# Mutational analysis of a minibinder against a putative transcriptional regulator from Frankia

The site on this putative transcriptional regulator from Frankia posed a mixed chemical problem. Flexible, positively charged arginines and lysines surrounded nonpolar side chains and a strand edge with exposed backbone groups. A binder had to accommodate all of these on one surface. The structures and outcomes described here reflect a model's assessment of the interface, not laboratory measurements.

Target sequence (possibly one domain of the protein): MGDTVDGEEAPPGRGADVRNNRGVRDKDQMKKAARELCGIGQAAQELGVSVRALRYYQEVGLLTPSGRTSGGNRLYADSDLARVRRIRELQTLLGFNLDEIGTILAYEDRLAQVRVEFHAASDDGDRLRLLSEGETAYVKLRAEIDEKISRLAAFRDEIDERLERMNRFRDGAVARSS

Starting minibinder, 77 residues: MSEDEALILRIRKSGVTTWFYVEPDDDGEIQYVVVKEVPTPNGSELIVHKFKDEEEFLRLMRRSIEAAGPDGELELQ

Modelled complex:
Amino acid sequence: MGDTVDGEEAPPGRGADVRNNRGVRDKDQMKKAARELCGIGQAAQELGVSVRALRYYQEVGLLTPSGRTSGGNRLYADSDLARVRRIRELQTLLGFNLDEIGTILAYEDRLAQVRVEFHAASDDGDRLRLLSEGETAYVKLRAEIDEKISRLAAFRDEIDERLERMNRFRDGAVARSS
Amino acid sequence: MSEDEALILRIRKSGVTTWFYVEPDDDGEIQYVVVKEVPTPNGSELIVHKFKDEEEFLRLMRRSIEAAGPDGELELQ
């Protein structure tokens, strides 16, 4: 499971008044979060991608930038950059299409949330339910990977069949010429 | 964090938190900053406004206090 979720609000009148201010950060946390945001040009430069690619990932729903300016320009946090690196890994290095990437990322996001909730859970009943949810997500991710492997194996087998036919032709031709 | 930074006001209403503060810009000059933190299904979105003009900043602050009304939670520094 992942790291513990910080700053979760407590119910009113139960001792931890910070929990009653949902979504409230202290000023240092807010200033840090705001400083970590960068514009699309800087994000594209750091990622080694075009601005057009970043806009495209947003348009298709794979990326939701963490902030914006008052004028509506998108702002990106480090976690947004990490998201884009993951999209590119799945797309360019592993060969998944955008629909497959969307499915994989949805399960990865679900797993990250399960890890947060697991560490915050107060009893084993909740932990066991979260463990089962996590297991289901991993099984689905594995199925996506198994499907890709199967397609690659089928293509390899087609190539092997061609190579075998070429070998039989060569062996026959060599035998006739000797 | 910078010691030149000062939180002036925080307003919370309907799950949205708005921060008003002062900080130096990259050149060391005073800038006035407003950050609105809006909840989203996956956490929050930050909407960032930066001003060089103190009067614009104070006008936005005044409007924000008025819009929050009696139900808004205000914290001054």

Each trial mutated the binder and compared the variant with the working design, the best obtained up to that point.

## Trial 1. R10K

R10K exchanged one basic side chain for another in the binder's first strand, where the arginine had packed against target V24. The predicted effect on binding was neutral, and the mutation was not retained.

K10 made no stable contact, and the pose shifted. Binder Y21 gained contact with target M30, while binder E37 and L46 lost it. The V24 contact therefore appeared dispensable.

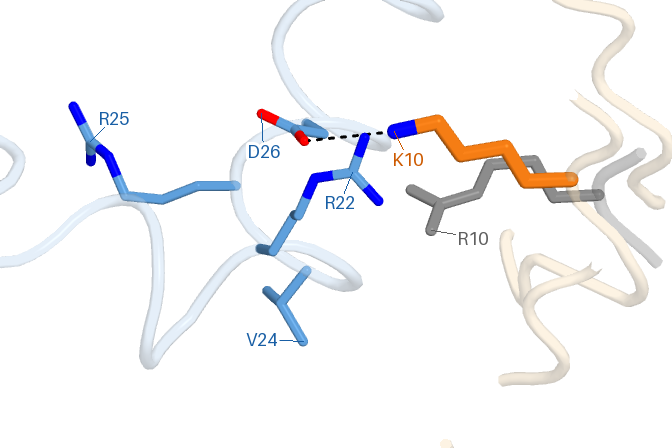
R10K near target R22, V24, R25 and D26, with the old side chain in gray, the new one in orange and target residues in blue. Dashes in these pictures mark polar contacts in a single prediction; the description keeps to bonds found in a majority of the models.

## Trial 2. L7W+R12V

Binder L7, in the first strand, had packed against target K27. R12, in a loop, had touched target V24 and hydrogen-bonded to the backbone of target R22. With L7W+R12V installed, the binder was predicted to be equivalent, and the working design stayed unchanged.

Neither new residue engaged the target steadily. The pose shifted, and binder W19 lost its packing on target R25. The original contacts were probably peripheral.

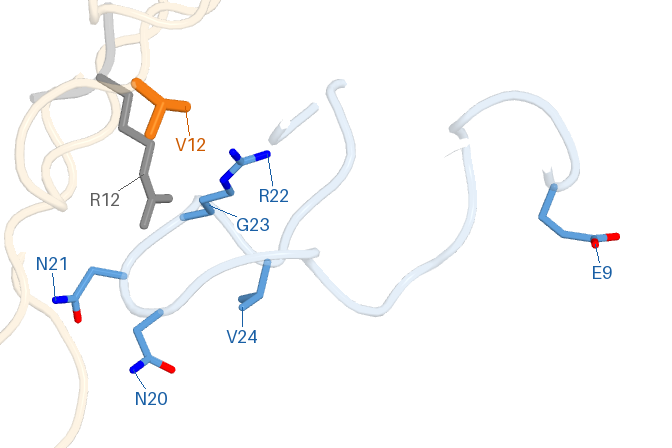
R12V beside target E9 and the stretch from N20 to V24.

## Trial 3. S2N+E23Q

Binder S2, near the N-terminus, had no stable contact, whereas E23, in the second strand, had formed a salt bridge with target R35. S2N+E23Q left computed binding essentially unaltered and was not adopted.

N2 also lacked a steady partner, and Q23 only grazed target R35. Glutamine keeps the size of glutamate without its charge, so this salt bridge seemed to contribute little, as is common for exposed ion pairs.

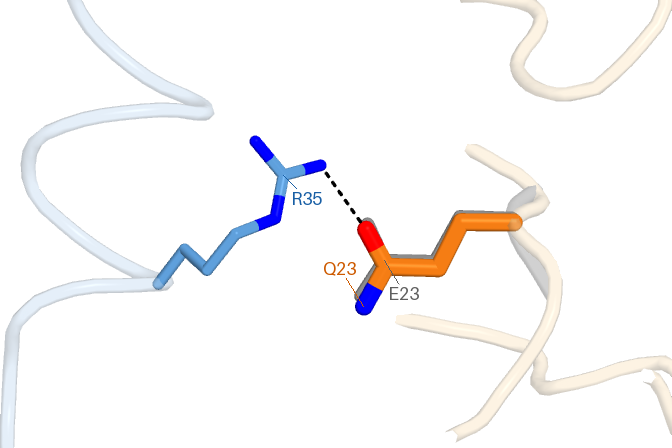
E23Q and target R35.

## Trial 4. E45D+H49F

Both mutations lay in the binder's fourth strand. E45 had packed on target G67 and R68 and formed a salt bridge with the latter, while H49 had rested against target S70. Relative to the working design, the variant was predicted to bind worse, and it was discarded.

No reliable pose was obtained. Aspartate has less reach than glutamate and favors strands less, and phenylalanine offers a serine no polar partner. Either mutation could have been responsible.

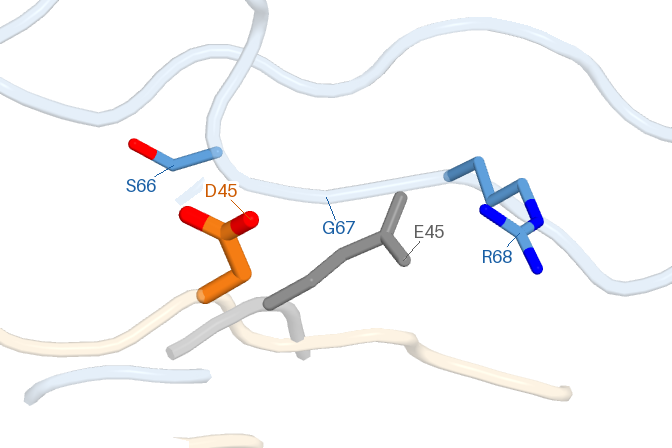
E45D near target S66, G67 and R68.

## Trial 5. L46Y

Binder L46, also in the fourth strand, had packed against target M30, A33 and L37, with its backbone hydrogen-bonded to that of target S66 and R68. The prediction for L46Y was a setback, and leucine was kept.

The model could not place the variant with confidence. A larger, rigid ring bearing a hydroxyl probably fitted this nonpolar patch poorly and may have disturbed the adjoining backbone pairing.

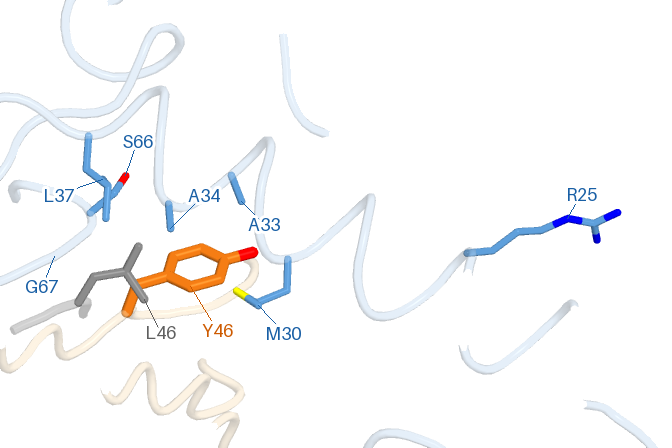
L46Y among target R25, M30, A33, A34, L37, S66 and G67.

## Trial 6. L7Y+L46H

L7Y+L46H replaced the binder leucine that touched target K27 and the one that lay against target M30, A33 and L37. The pair appeared to hurt predicted binding and was rejected.

The pose was again uncertain. Position 7 had tolerated tryptophan in trial 2, making the polar histidine ring at 46 the likelier cause, although it was not tested alone.

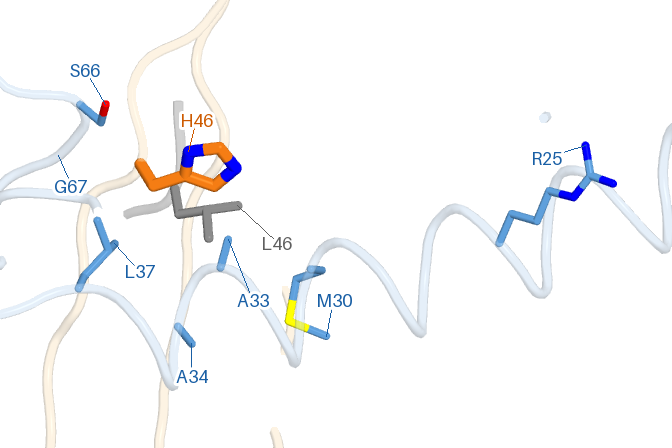
L46H with target R25, M30, A33, A34, L37, S66 and G67.

## Trial 7. W19R

Binder W19, in the second strand, had spread across target R25, D26, K27 and M30. The computed verdict on W19R was unfavorable, and tryptophan remained.

No dependable pose emerged. An indole ring provides a broad surface for methionine and for the aliphatic portions of charged residues. Arginine presumably gave up that surface while bringing positive charge to an already basic region.

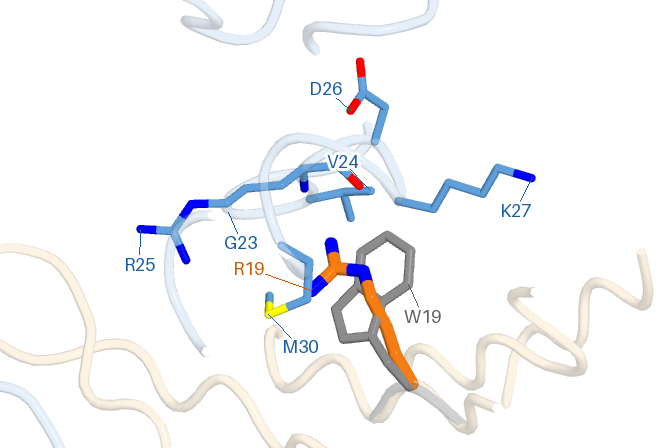
W19R, with the variant superimposed on the working design's pose, near target G23 through K27 and M30.

## Trial 8. V22P

Binder V22, in the second strand, had no steady contact with the target. With V22P installed, the binder was predicted to be superior, and it became the working design.

P22 had no stable contact either, and packing on target K27 passed from binder L7 to I8. That exchange did not readily explain the gain. Proline may have acted indirectly by restricting the binder's backbone.

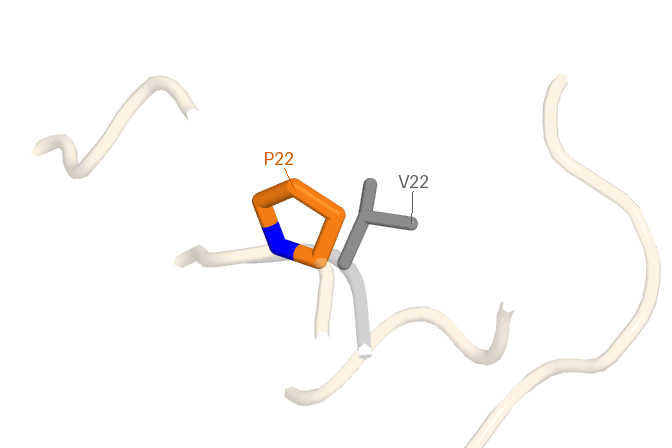
V22P, with no target residue close enough to be drawn.

## Trial 9. W19Y+E45D

In the working design, binder W19 packed on target R25 and M30, and E45 lay along target G67 and R68, pairing with the arginine's charge. W19Y+E45D produced much weaker predicted binding and was dropped.

The variant had no trustworthy pose. Both side chains kept their chemical class but became smaller, suggesting that surface area or reach mattered. E45D had also featured in trial 4, but neither trial isolated it.

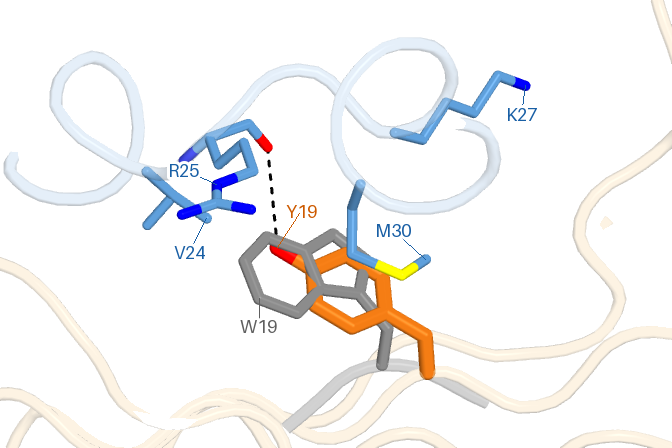
W19Y near target V24, R25, K27 and M30.

## Trial 10. E23D+V35R

Binder E23 had paired with target R35, and V35, in the binder's third strand, had packed against target M30. Beside the working design, E23D+V35R was predicted to bind far worse, and it was set aside.

Its placement could not be established. Because position 23 had tolerated glutamine, suspicion fell more on V35R, which introduced a long, charged side chain at a nonpolar contact. A contribution from aspartate could not be excluded.

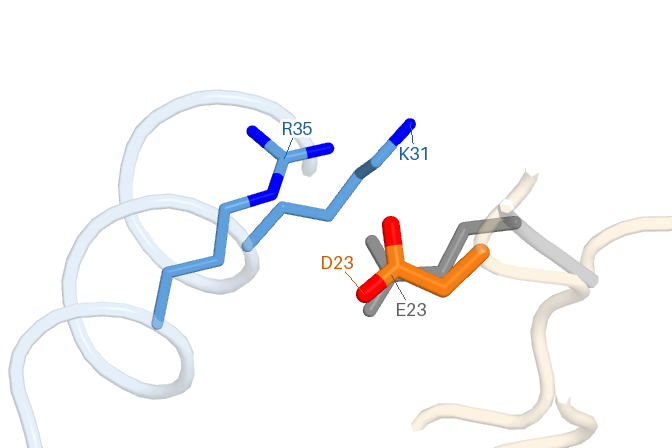
E23D near target K31 and R35, with the variant overlaid on the working design's pose.

## Trial 11. I11P+H49E

Binder I11, in the first strand, had no stable contact, while H49 packed against and hydrogen-bonded to target S70. The prediction for I11P+H49E was a large improvement, and both mutations joined V22P in the working design.

P11 made no steady contact, and E49 kept the packing on target S70 without the hydrogen bond. Elsewhere, hydrogen bonds appeared from the binder's E5 backbone to target K31, from binder S44 to target R25, and from binder Q77 to the target K27 backbone. Binder I8 lost its contact with target K27. Proline may have adjusted the fold, and glutamate may have complemented the basic site, but their contributions were not separated.

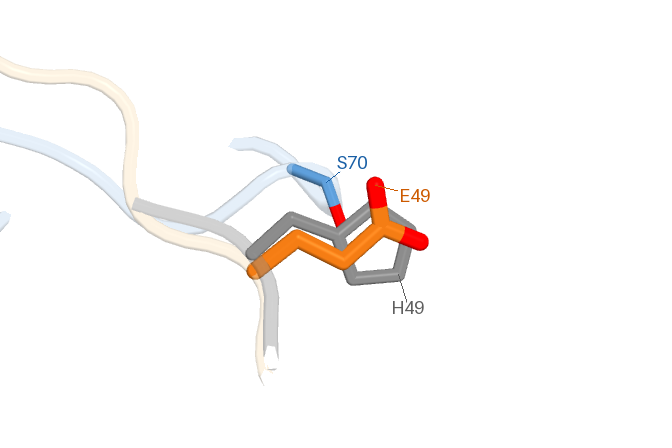
H49E and target S70.

## Trial 12. E5H

Binder E5, in the N-terminal loop, had hydrogen-bonded through its backbone to target K31. E5H seemed not to matter for predicted binding and was not carried forward.

H5 only brushed target K27 and K31. Neither the acidic side chain nor the backbone bond at this position appeared essential.

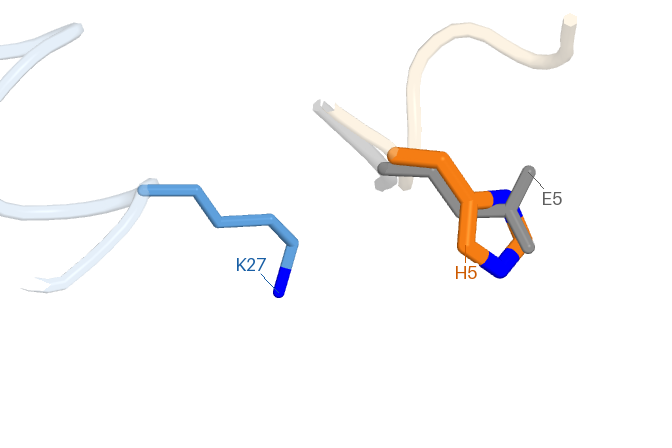
E5H near target K27.

## Trial 13. E45I+V48D

Binder E45 had packed on target G67 and R68 and formed salt bridges with target R68 and R74. Binder V48 had packed on target L75 and paired with the backbone of target R68 and S70. The computed verdict on E45I+V48D was strongly unfavorable, and the working design stood.

The binder adopted a different pose. I45 touched target N97, while D48 hydrogen-bonded to target S50 and formed a salt bridge with target R88. Removing an acid beside arginines and placing one against a leucine plausibly spoiled the original strand pairing, and the new contacts did not compensate.

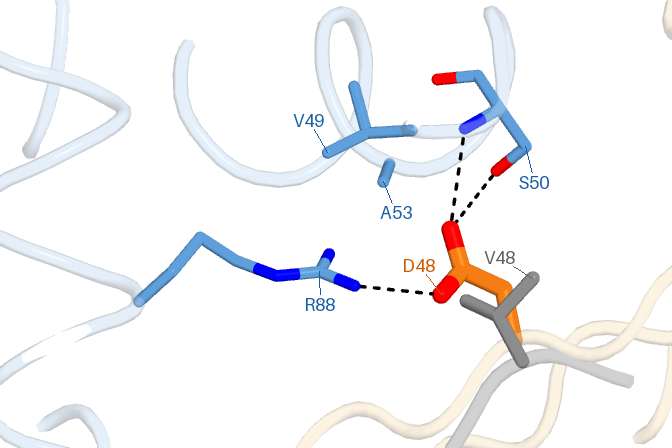
V48D near target V49, S50, A53 and R88, with the working design superimposed on the variant's pose.

## Trial 14. E3K+Y21E

Both binder residues had engaged target K31, E3 through a backbone hydrogen bond from the N-terminal loop and Y21 by packing from the second strand. With E3K+Y21E installed, the binder was predicted to be markedly inferior, and it was rejected.

Neither replacement held a contact. Binder F20 now packed on target K27, M30 and K31, while binder W19 lost target R25 and D26, and the bond from binder E5 disappeared. Removal of the aromatic ring, or an added lysine near a basic helix, may have driven this rearrangement.

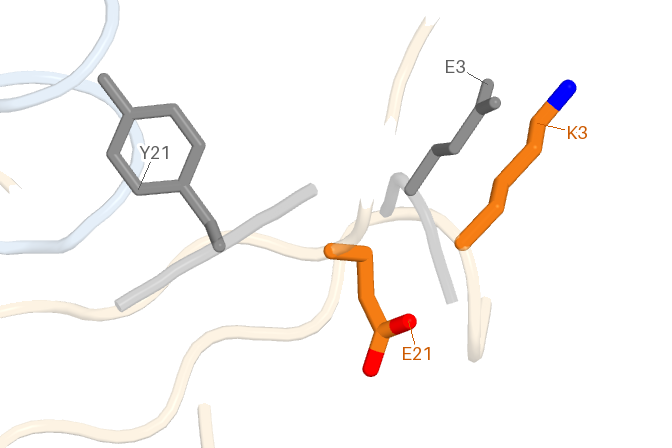
Y21E and E3K, with the working design overlaid on the variant's pose and no target residue near enough to be drawn.

## Trial 15. E23P

E23P replaced the second-strand glutamate that paired with target R35. It produced much weaker computed binding and was not kept.

P23 had no stable contact. Binder D4 and Y21 formed new hydrogen bonds in the region of target K27 and K31, but the bonds from binder E3 and E5 were lost, as was the packing of binder W19 on target R25. Since glutamine had been tolerated earlier, backbone distortion from a proline directly after P22 was a likelier explanation than the missing charge.

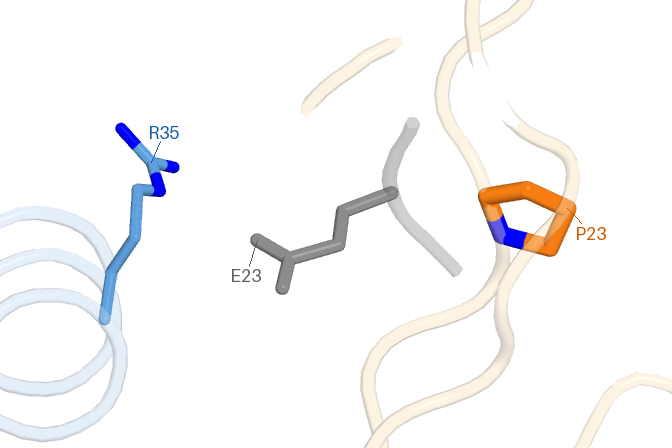
E23P and target R35.

## Trial 16. A6M+S44A

Binder A6, in the first strand, had packed on target K27, and S44, in the fourth, had hydrogen-bonded to target R25. Compared with the working design, A6M+S44A was predicted to bind worse, and it was discarded.

M6 reached target K27 and K31, whereas A44 only grazed target S66. The binder's D4 backbone bonded to target K27, but binder W19 lost that residue, and binder E3 and E5 lost their bonds to target K31. Either crowding by methionine or removal of the serine hydroxyl could have accounted for the decline.

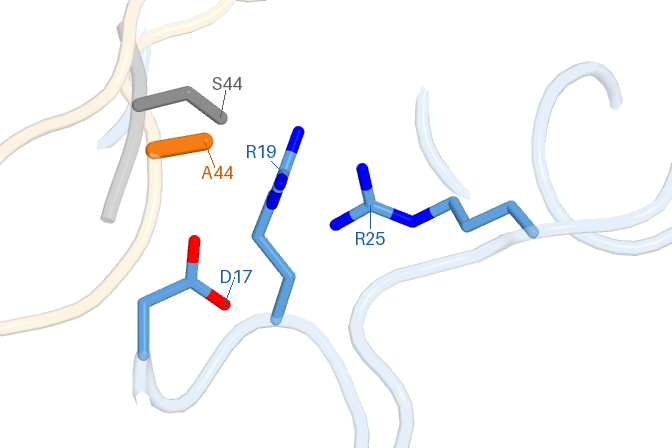
S44A near target D17, R19 and R25.

## Trial 17. V35A

V35A shortened the third-strand side chain that packed against target M30. The prediction was a setback, and valine was retained.

A35 still touched target M30, but binder E37 no longer did, and binder W19 lost target D26 and K27. Valine's branched side chain, well suited to strands, probably supported the surrounding packing.

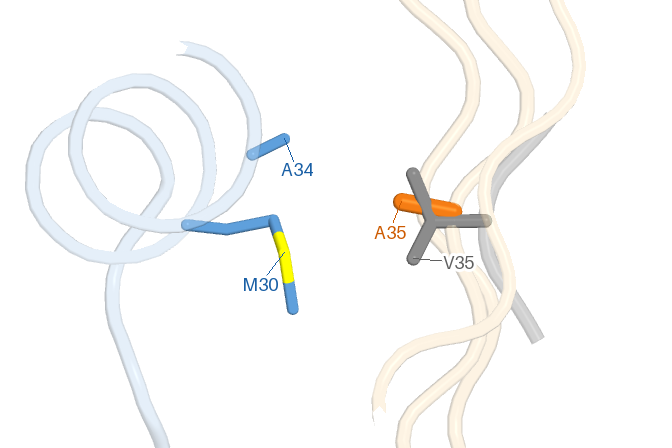
V35A beside target M30 and A34.

## Final design

The best design overall, from trial 11, carried I11P+V22P+H49E. It had a confidently modelled interface and was predicted to bind far better than the starting binder.

Final sequence: MSEDEALILRPRKSGVTTWFYPEPDDDGEIQYVVVKEVPTPNGSELIVEKFKDEEEFLRLMRRSIEAAGPDGELELQ

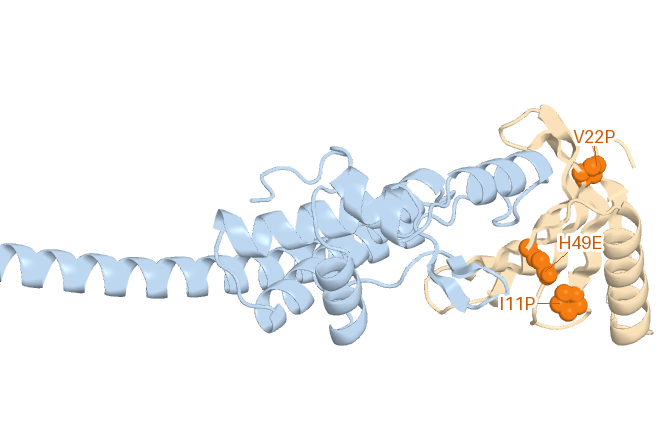
The final complex, with the target in pale blue, the binder in pale orange and side chains that differ from the start as orange spheres.

## What the predictions favored

The predictions favored a binder strand paired with the backbone of target S66, R68 and S70, next to nonpolar packing around target M30. The supporting binder side chains were leucine at 46, valine at 35 and the broad ring of tryptophan at 19. Valine at 48 against target L75 and tyrosine at 21 against target K31 also appeared useful, although they were changed only alongside other positions.

Around this core, the favored design met target arginines with acidic or polar groups: binder E45 faced target R68 and R74, binder E37 faced target R19 and R25, and binder S44 bonded to target R25. Binder positions 5, 10 and 12 tolerated the substitutions tried. Proline at 22 helped without steady target contact, as did proline at 11 combined with glutamate at 49.

The predictions disfavored rings at binder position 46, arginine at 19, alanine at 35 and proline at 23. Variants that shortened E45 or placed charge at 21, 35 or 48 also fared poorly, though always with a second mutation present.